A phenylalanine near the N terminus marked the binding site on the pilus assembly protein PilZ, from Gammaproteobacteria. Around it lay a partly hydrophobic patch of strands, bordered by loops and charged side chains. The binder was an 87-residue helical minibinder.

Target sequence: MSVPGFYSLVLEDADSLSAAWLPFLEPGGLFVATRRDHFPGEEVVLLLQLPDGEKRSVAGSIAWISAEDLSGQPPGAGVALDGEEGQALAETIRRIVREAPSPAEALLARF

Starting binder sequence: NIYYSPKTLEIMRNILGMVDFVKDQYGIDIKKIIAFFKKYGLYDLDKYDVNTIEDFVDKFIELQVEKEGLPPFPDEFKQELLDIFKN

All structures and binding outcomes here were predicted by computer, and none was measured. Each candidate was made from the best design so far, called the baseline, and compared with it. Mutations always refer to the binder.

At the start, the binder's N14, M18, L42, F60 and Q64 surrounded that phenylalanine, the target's F6. Its first helix ran from the target's R36 to K55, and its second laid Y40 against the strand carrying the target's S57.

The first candidate, Y to F at position 40, made predicted binding far weaker. The binder's Y40 had rested on the target's V45, S57, V58 and A59 and hydrogen-bonded to both the backbone and side chain of S57. Phenylalanine keeps the ring but lacks the hydroxyl, which may have helped anchor it. The model could not place this variant reliably.

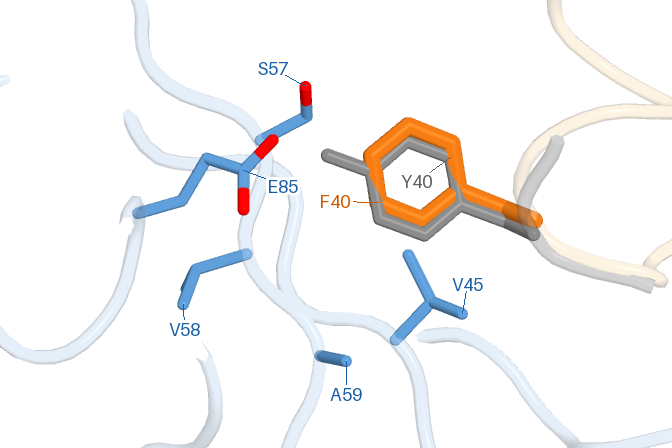
Y to F at position 40 near the target's V45, S57, V58 and A59, with the old side chain gray, the new one orange and target residues blue. Throughout, dashed lines are the polar contacts of just the one model drawn; the discussion ignores those that don't recur across predictions.

The variant with G to F at position 41 was predicted to bind much less tightly than the baseline. The binder's G41 sat in a loop, just grazing the target's V3 and P4. No dependable complex emerged. A ring may have crowded the site, or the loop may have needed glycine's backbone freedom.

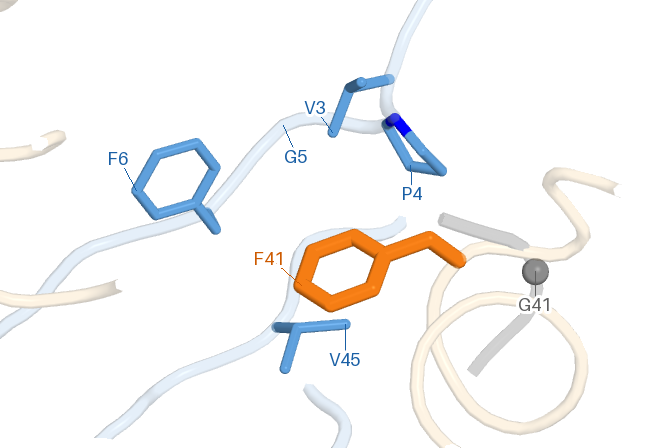
G to F at position 41, with the target's V3, P4 and F6.

For K to N at position 39 together with Y to V at position 40, the computed outcome was strongly negative. Asparagine could not reproduce the salt bridge from the binder's K39 to the target's E85, and valine lacked tyrosine's reach and hydroxyl. The binding mode was uncertain, and the two effects could not be separated.

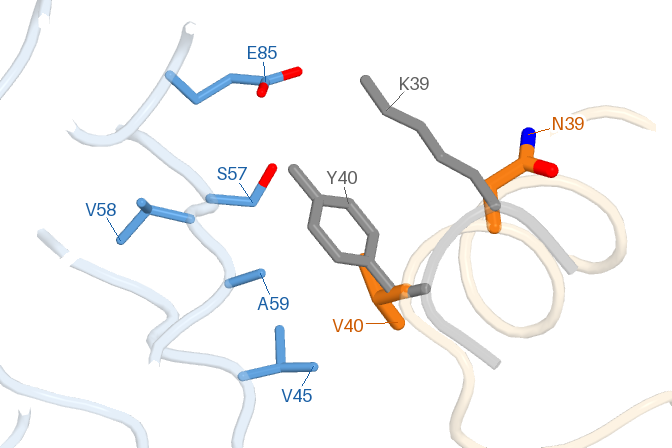
K to N at position 39 and Y to V at position 40, laid onto the earlier pose by the target's V45, S57 and E85.

Changing N to V at position 14 greatly weakened predicted binding. The binder's N14, on the first helix, had lain against the target's F6 and Y7 and hydrogen-bonded to the backbone of S8. Valine's side chain cannot make such a bond, a plausible reason for the loss, though the variant had no trustworthy pose to inspect.

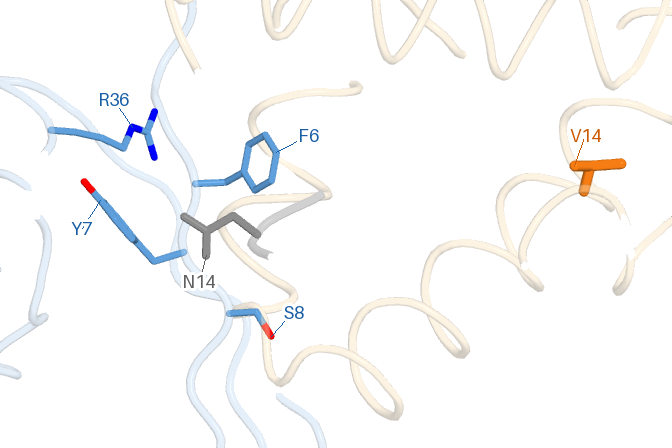
N to V at position 14, laid onto the earlier pose near the target's F6, Y7 and S8.

The candidate with I to V at position 11 was expected to bind more tightly, and it became the baseline. The binder's I11 had leaned on the target's R36, whereas valine, one carbon smaller, only brushed it. Reduced contact did not explain the gain.

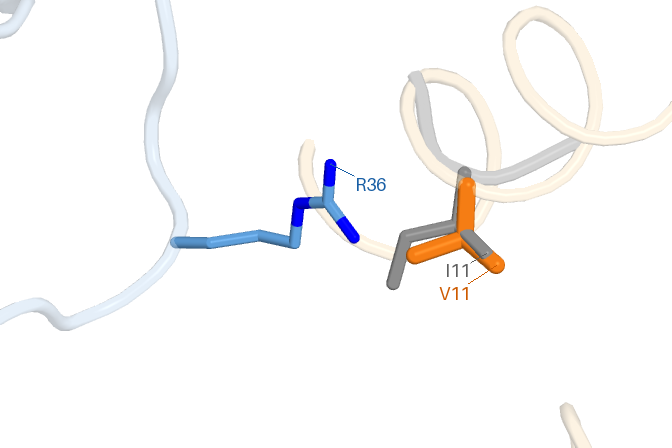
I to V at position 11, beside the target's R36.

Against this V11 baseline, K to W at position 39 with Y to A at position 40 gave a much poorer computed result. Tryptophan offered no charge to the target's E85, and alanine left only a methyl group where tyrosine had covered the target's V45 and S57 through A59. No convincing complex formed, so a ring at the neighbouring position apparently did not compensate.

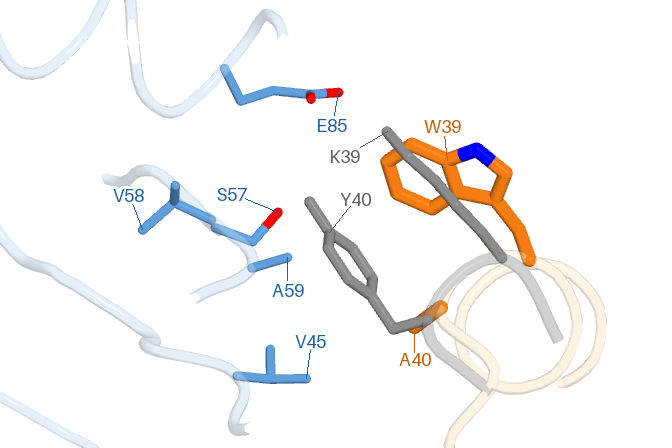
K to W at position 39 and Y to A at position 40, laid onto the earlier pose near the target's V45, S57 and E85.

On its own, Y to V at position 40 made modelled binding far weaker. The binder kept K39 this time, yet still could not be positioned with confidence. Replacing the tyrosine was therefore enough to cause a large loss, probably because a short, nonpolar side chain could neither span the target's strand nor bond to its S57.

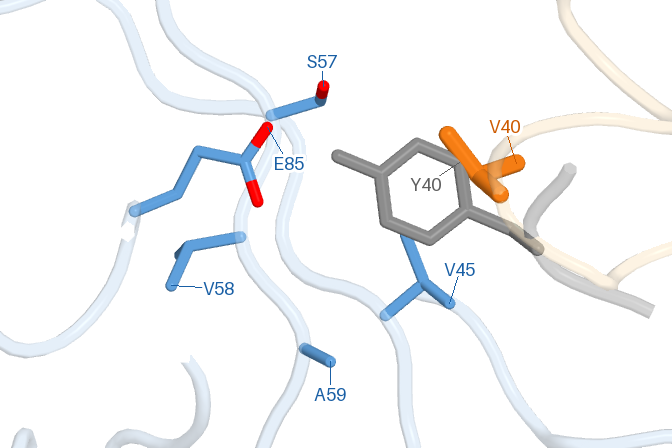
Y to V at position 40, with the target's V45, S57, V58 and A59.

The variant carrying E to D at position 10 and L to F at position 42 was predicted to bind far less tightly. Like glutamate, the binder's D10 hydrogen-bonded to the target's T34 and R35 backbone and formed a salt bridge with R36, though its packing shifted from T34 to R36. The binder's F42 added the target's P4 to its contacts with F6 and V45.

Elsewhere, the binder's V11 gained contact with R36 and M18 a backbone hydrogen bond with S8, while its F36 and Y40 lost touch with the target's S57 and A59, respectively. The larger loop residue may have displaced the second helix, but neither mutation was isolated.

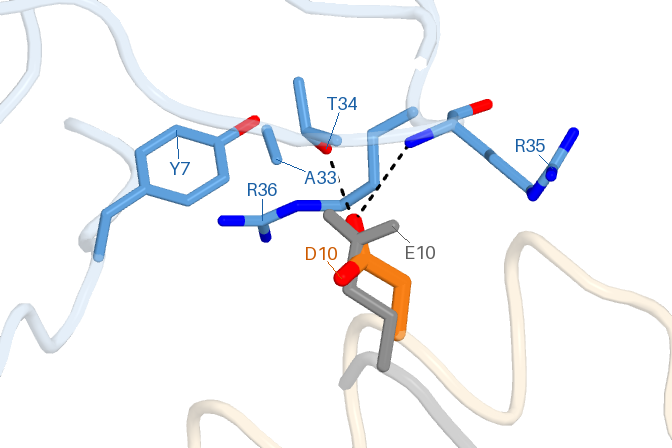
E to D at position 10, with the target's T34, R35 and R36.

With Y to M at position 43 and K to Y at position 67, the computed effect on binding was sharply unfavorable. The binder's Y43, in the loop, and K67, on the third helix, had both rested against the target's V3. The pair may have lost its fit around that valine, but without a reliable structure the cause stayed open.

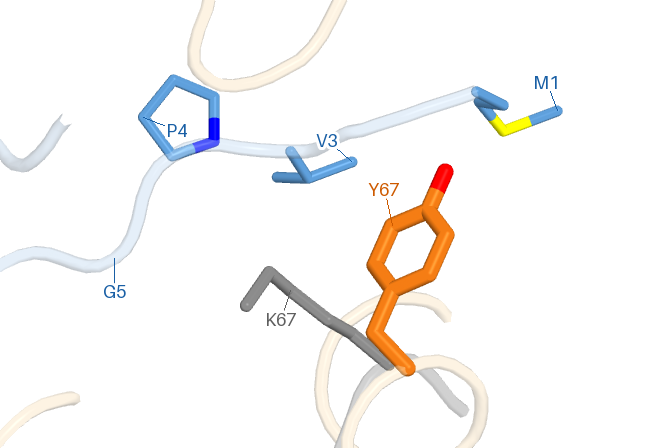
K to Y at position 67, near the target's V3, P4 and G5.

Combining K to E at position 7 with V to I at position 11 strengthened predicted binding, and both mutations entered the baseline. The restored I11 again leaned on the target's R36. The binder's K7 had also lain against R36, whereas E7 hardly reached it, and the binder's L42 eased away from the target's F6 and V45.

This candidate differed from the starting design only at position 7, so its advantage over the start belonged to the glutamate. Replacing a positive charge with a negative one near an arginine probably improved the electrostatics, even without a salt bridge.

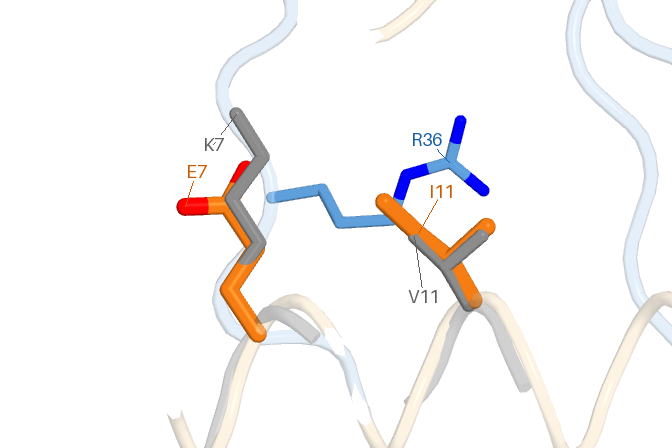
K to E at position 7 and V to I at position 11, beside the target's R36.

The candidate with M to Q at position 18 and E to P at position 68 was expected to bind much more weakly than the E7 baseline. The binder's M18 had made hydrophobic contact with the target's F6 and L47, and its E68 a salt bridge with R36. Glutamine is polar, while proline is uncharged and disrupts helices. Either could have been responsible, and the model settled on no credible arrangement.

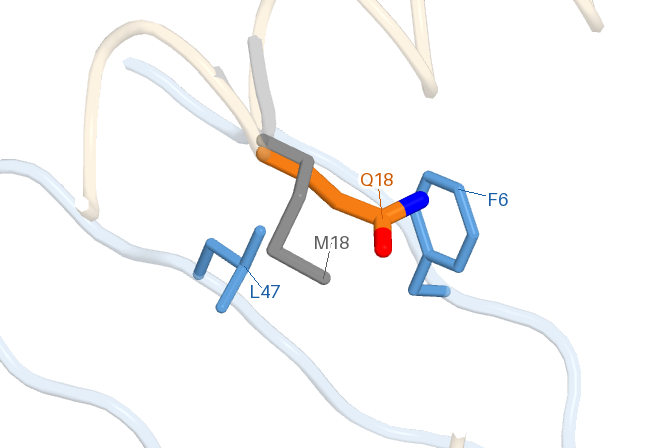
M to Q at position 18, laid onto the earlier pose by the target's F6 and L47.

For G to L at position 17, the computed outcome was a large loss. The binder's G17, on the first helix, had only skimmed the target's S8 and L47. Leucine pressed on S8, and the binder's L42 regained the target's F6. However, the binder's N14 lost its contact with Y7 and its bond to the S8 backbone, and its F36 left the target's S57. The added side chain seemed to have shifted the neighbouring contacts.

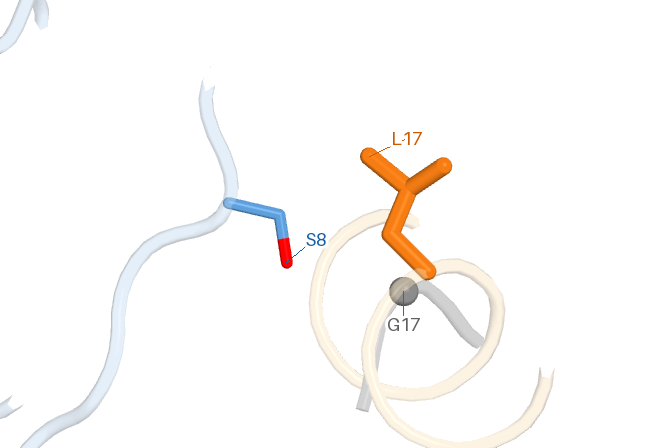
G to L at position 17, with the target's S8.

Changing F to W at position 21 made predicted binding weaker. Both rings lay on the target's L47, K55, R56 and S57, and the binder's D24 gained a salt bridge with K55. Further back along the helix, though, N14 again lost the target's Y7 and the S8 backbone bond. The bigger ring may have nudged the helix out of position.

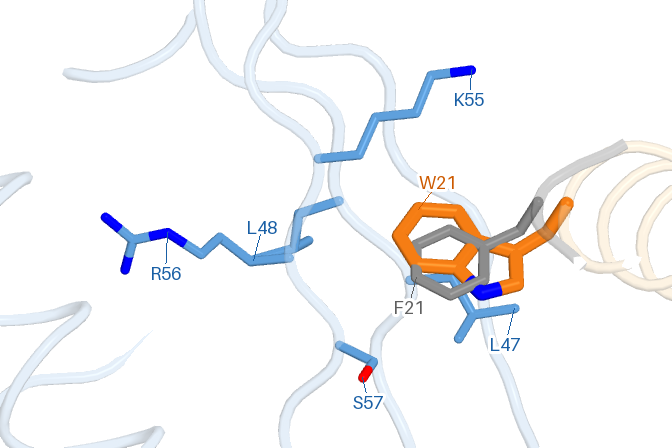
F to W at position 21, with the target's L47, K55, R56 and S57.

The variant with Y to W at position 40 and K to A at position 67 was modelled as binding less tightly. Tryptophan covered the same target residues as tyrosine, reached E85 and kept a hydrogen bond to the S57 side chain, but lost the one to its backbone. Alanine gave up K67's packing and backbone hydrogen bond at the target's V3. The binder's L42 returned to F6 and V45, while I11 left R36. Either lost bond could have mattered.

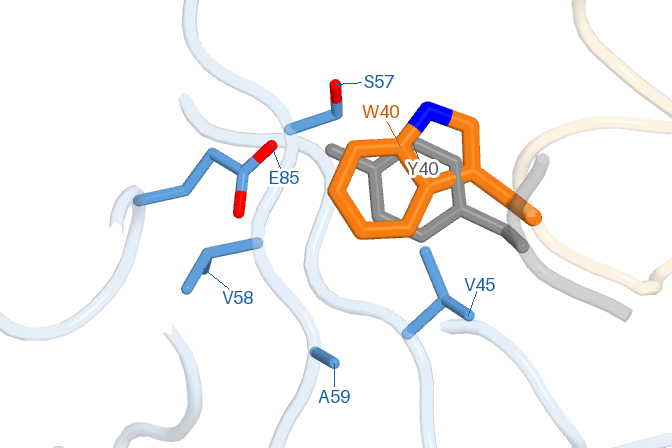
Y to W at position 40, with the target's V45, S57, A59 and E85.

The computed result for I to Q at position 11 plus M to V at position 18 was strongly negative. The binder's Q11 stayed against the target's R36 and added a hydrogen bond, but V18 reached only L47 and no longer F6. The binder's F36 picked up L47, and K67 stopped packing against V3. Poorer coverage of the target's F6 was a plausible cause, though the glutamine could have contributed.

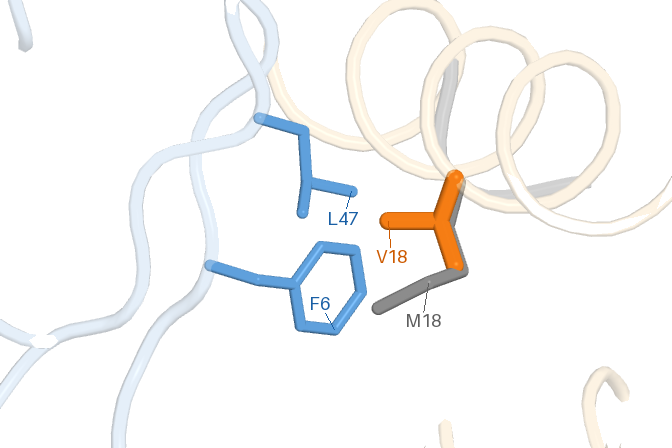
M to V at position 18, with the target's F6 and L47.

The mutation L to V at position 42 made predicted binding far weaker. The binder's L42 had made only glancing contact with the target's V3, P4, F6 and V45, whereas valine sat firmly on V3, P4 and F6. The binder's F36 and Y40 also met the target's F6, but N14 lost it, and Y40 lost its packing and backbone bond at S57. The new contacts apparently came at the expense of more useful ones.

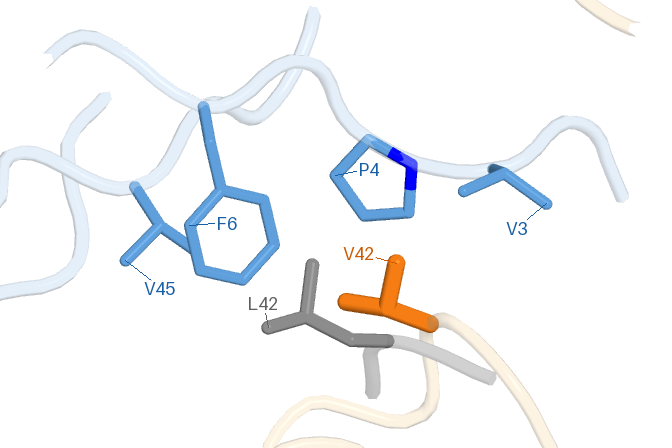
L to V at position 42, with the target's V3, P4, F6 and V45.

The candidate with K to R at position 67 was predicted to bind about as tightly as the baseline and was not carried forward. Arginine preserved the packing and backbone hydrogen bond at the target's V3, suggesting that either long, basic side chain could serve. Its charge also lay near the target's R36, with no evident net cost.

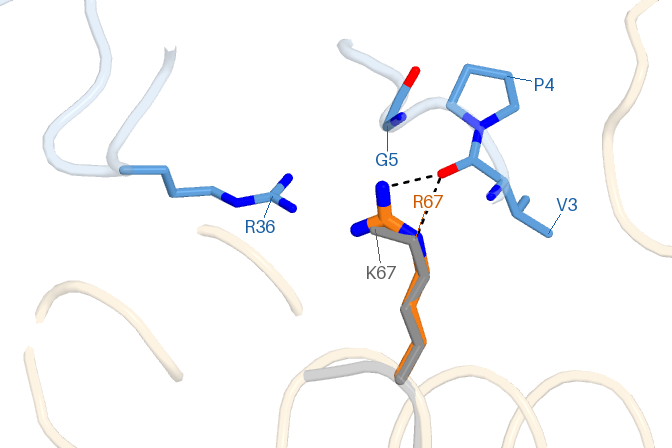
K to R at position 67, near the target's V3 and R36.

For Y to F at position 40 with Q to V at position 64, the computed outcome was negative. The binder's F40 stayed on the target's V45, S57 and V58 but lost A59 and the hydrogen bonding to S57. V64 touched the target's F6 as glutamine had, and the binder's I15 and L42 joined it there, with L42 also reaching V45. The loss fitted a role for the hydroxyl. It was milder than in the first candidate, but both the baseline and position 64 differed.

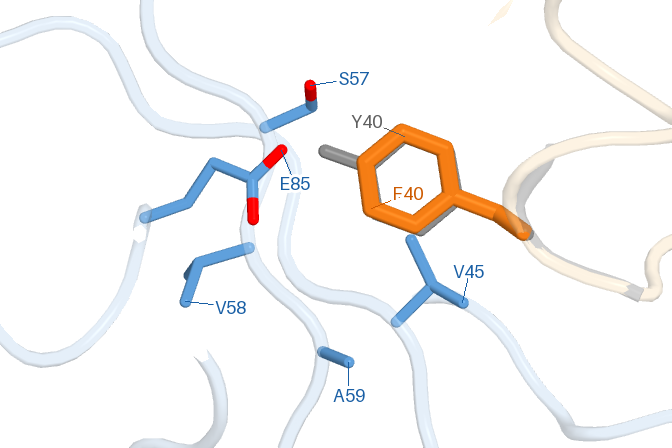
Y to F at position 40, with the target's V45, S57, V58 and A59.

Changing G to F at position 17 weakened predicted binding. The ring settled on the target's S8, V10 and L47, and the binder's N14 gained hydrogen bonds to the F6 backbone and to S8. These contacts did not explain the decline. Nor did size alone, since the smaller leucine had fared worse.

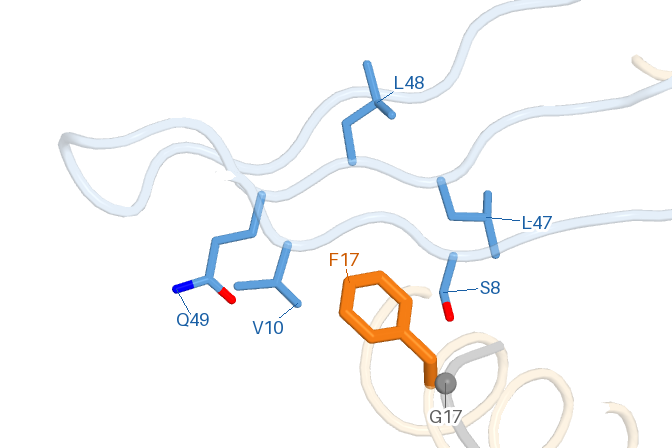
G to F at position 17, with the target's S8, V10 and L47.

The best design overall was the baseline carrying K to E at position 7, its only difference from the start. It had a confidently modelled interface and was predicted to bind far more strongly than the starting binder.

Final binder sequence: NIYYSPETLEIMRNILGMVDFVKDQYGIDIKKIIAFFKKYGLYDLDKYDVNTIEDFVDKFIELQVEKEGLPPFPDEFKQELLDIFKN

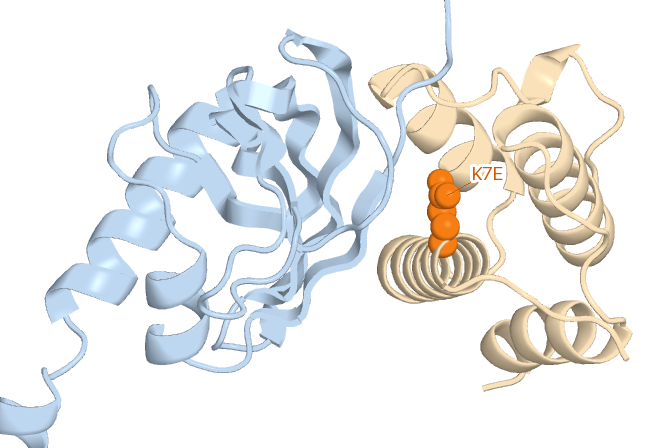
The final complex, with the target pale blue, the binder pale orange and the side chain changed from the start, E7, as orange spheres.

The predictions favored a binder that covered the target's F6 and L47 while hydrogen-bonding to the exposed backbone nearby. On the binder, that meant tyrosine at 40 for the target's S57, asparagine at 14 for S8, and phenylalanine at 21 over L47. Methionine at 18 reached both F6 and L47, although it was only ever replaced alongside another mutation.

Around the target's R36, the favored design placed acidic residues at binder positions 7, 10 and 68, with the direct evidence coming from position 7. Position 11 accepted isoleucine or valine, and position 67 accepted lysine or arginine against the target's V3. The binder's D20 and K39 paired with the target's K55 and E85, though neither was tested alone.

The predictions argued against lysine at 7, any tested replacement of Y40, valine at 14 or 42, tryptophan at 21, and bulky residues in place of the glycines at 17 and 41. Extra contacts often came with weaker predicted binding, especially where the backbone hydrogen bonds to the target's S8 or S57 were lost.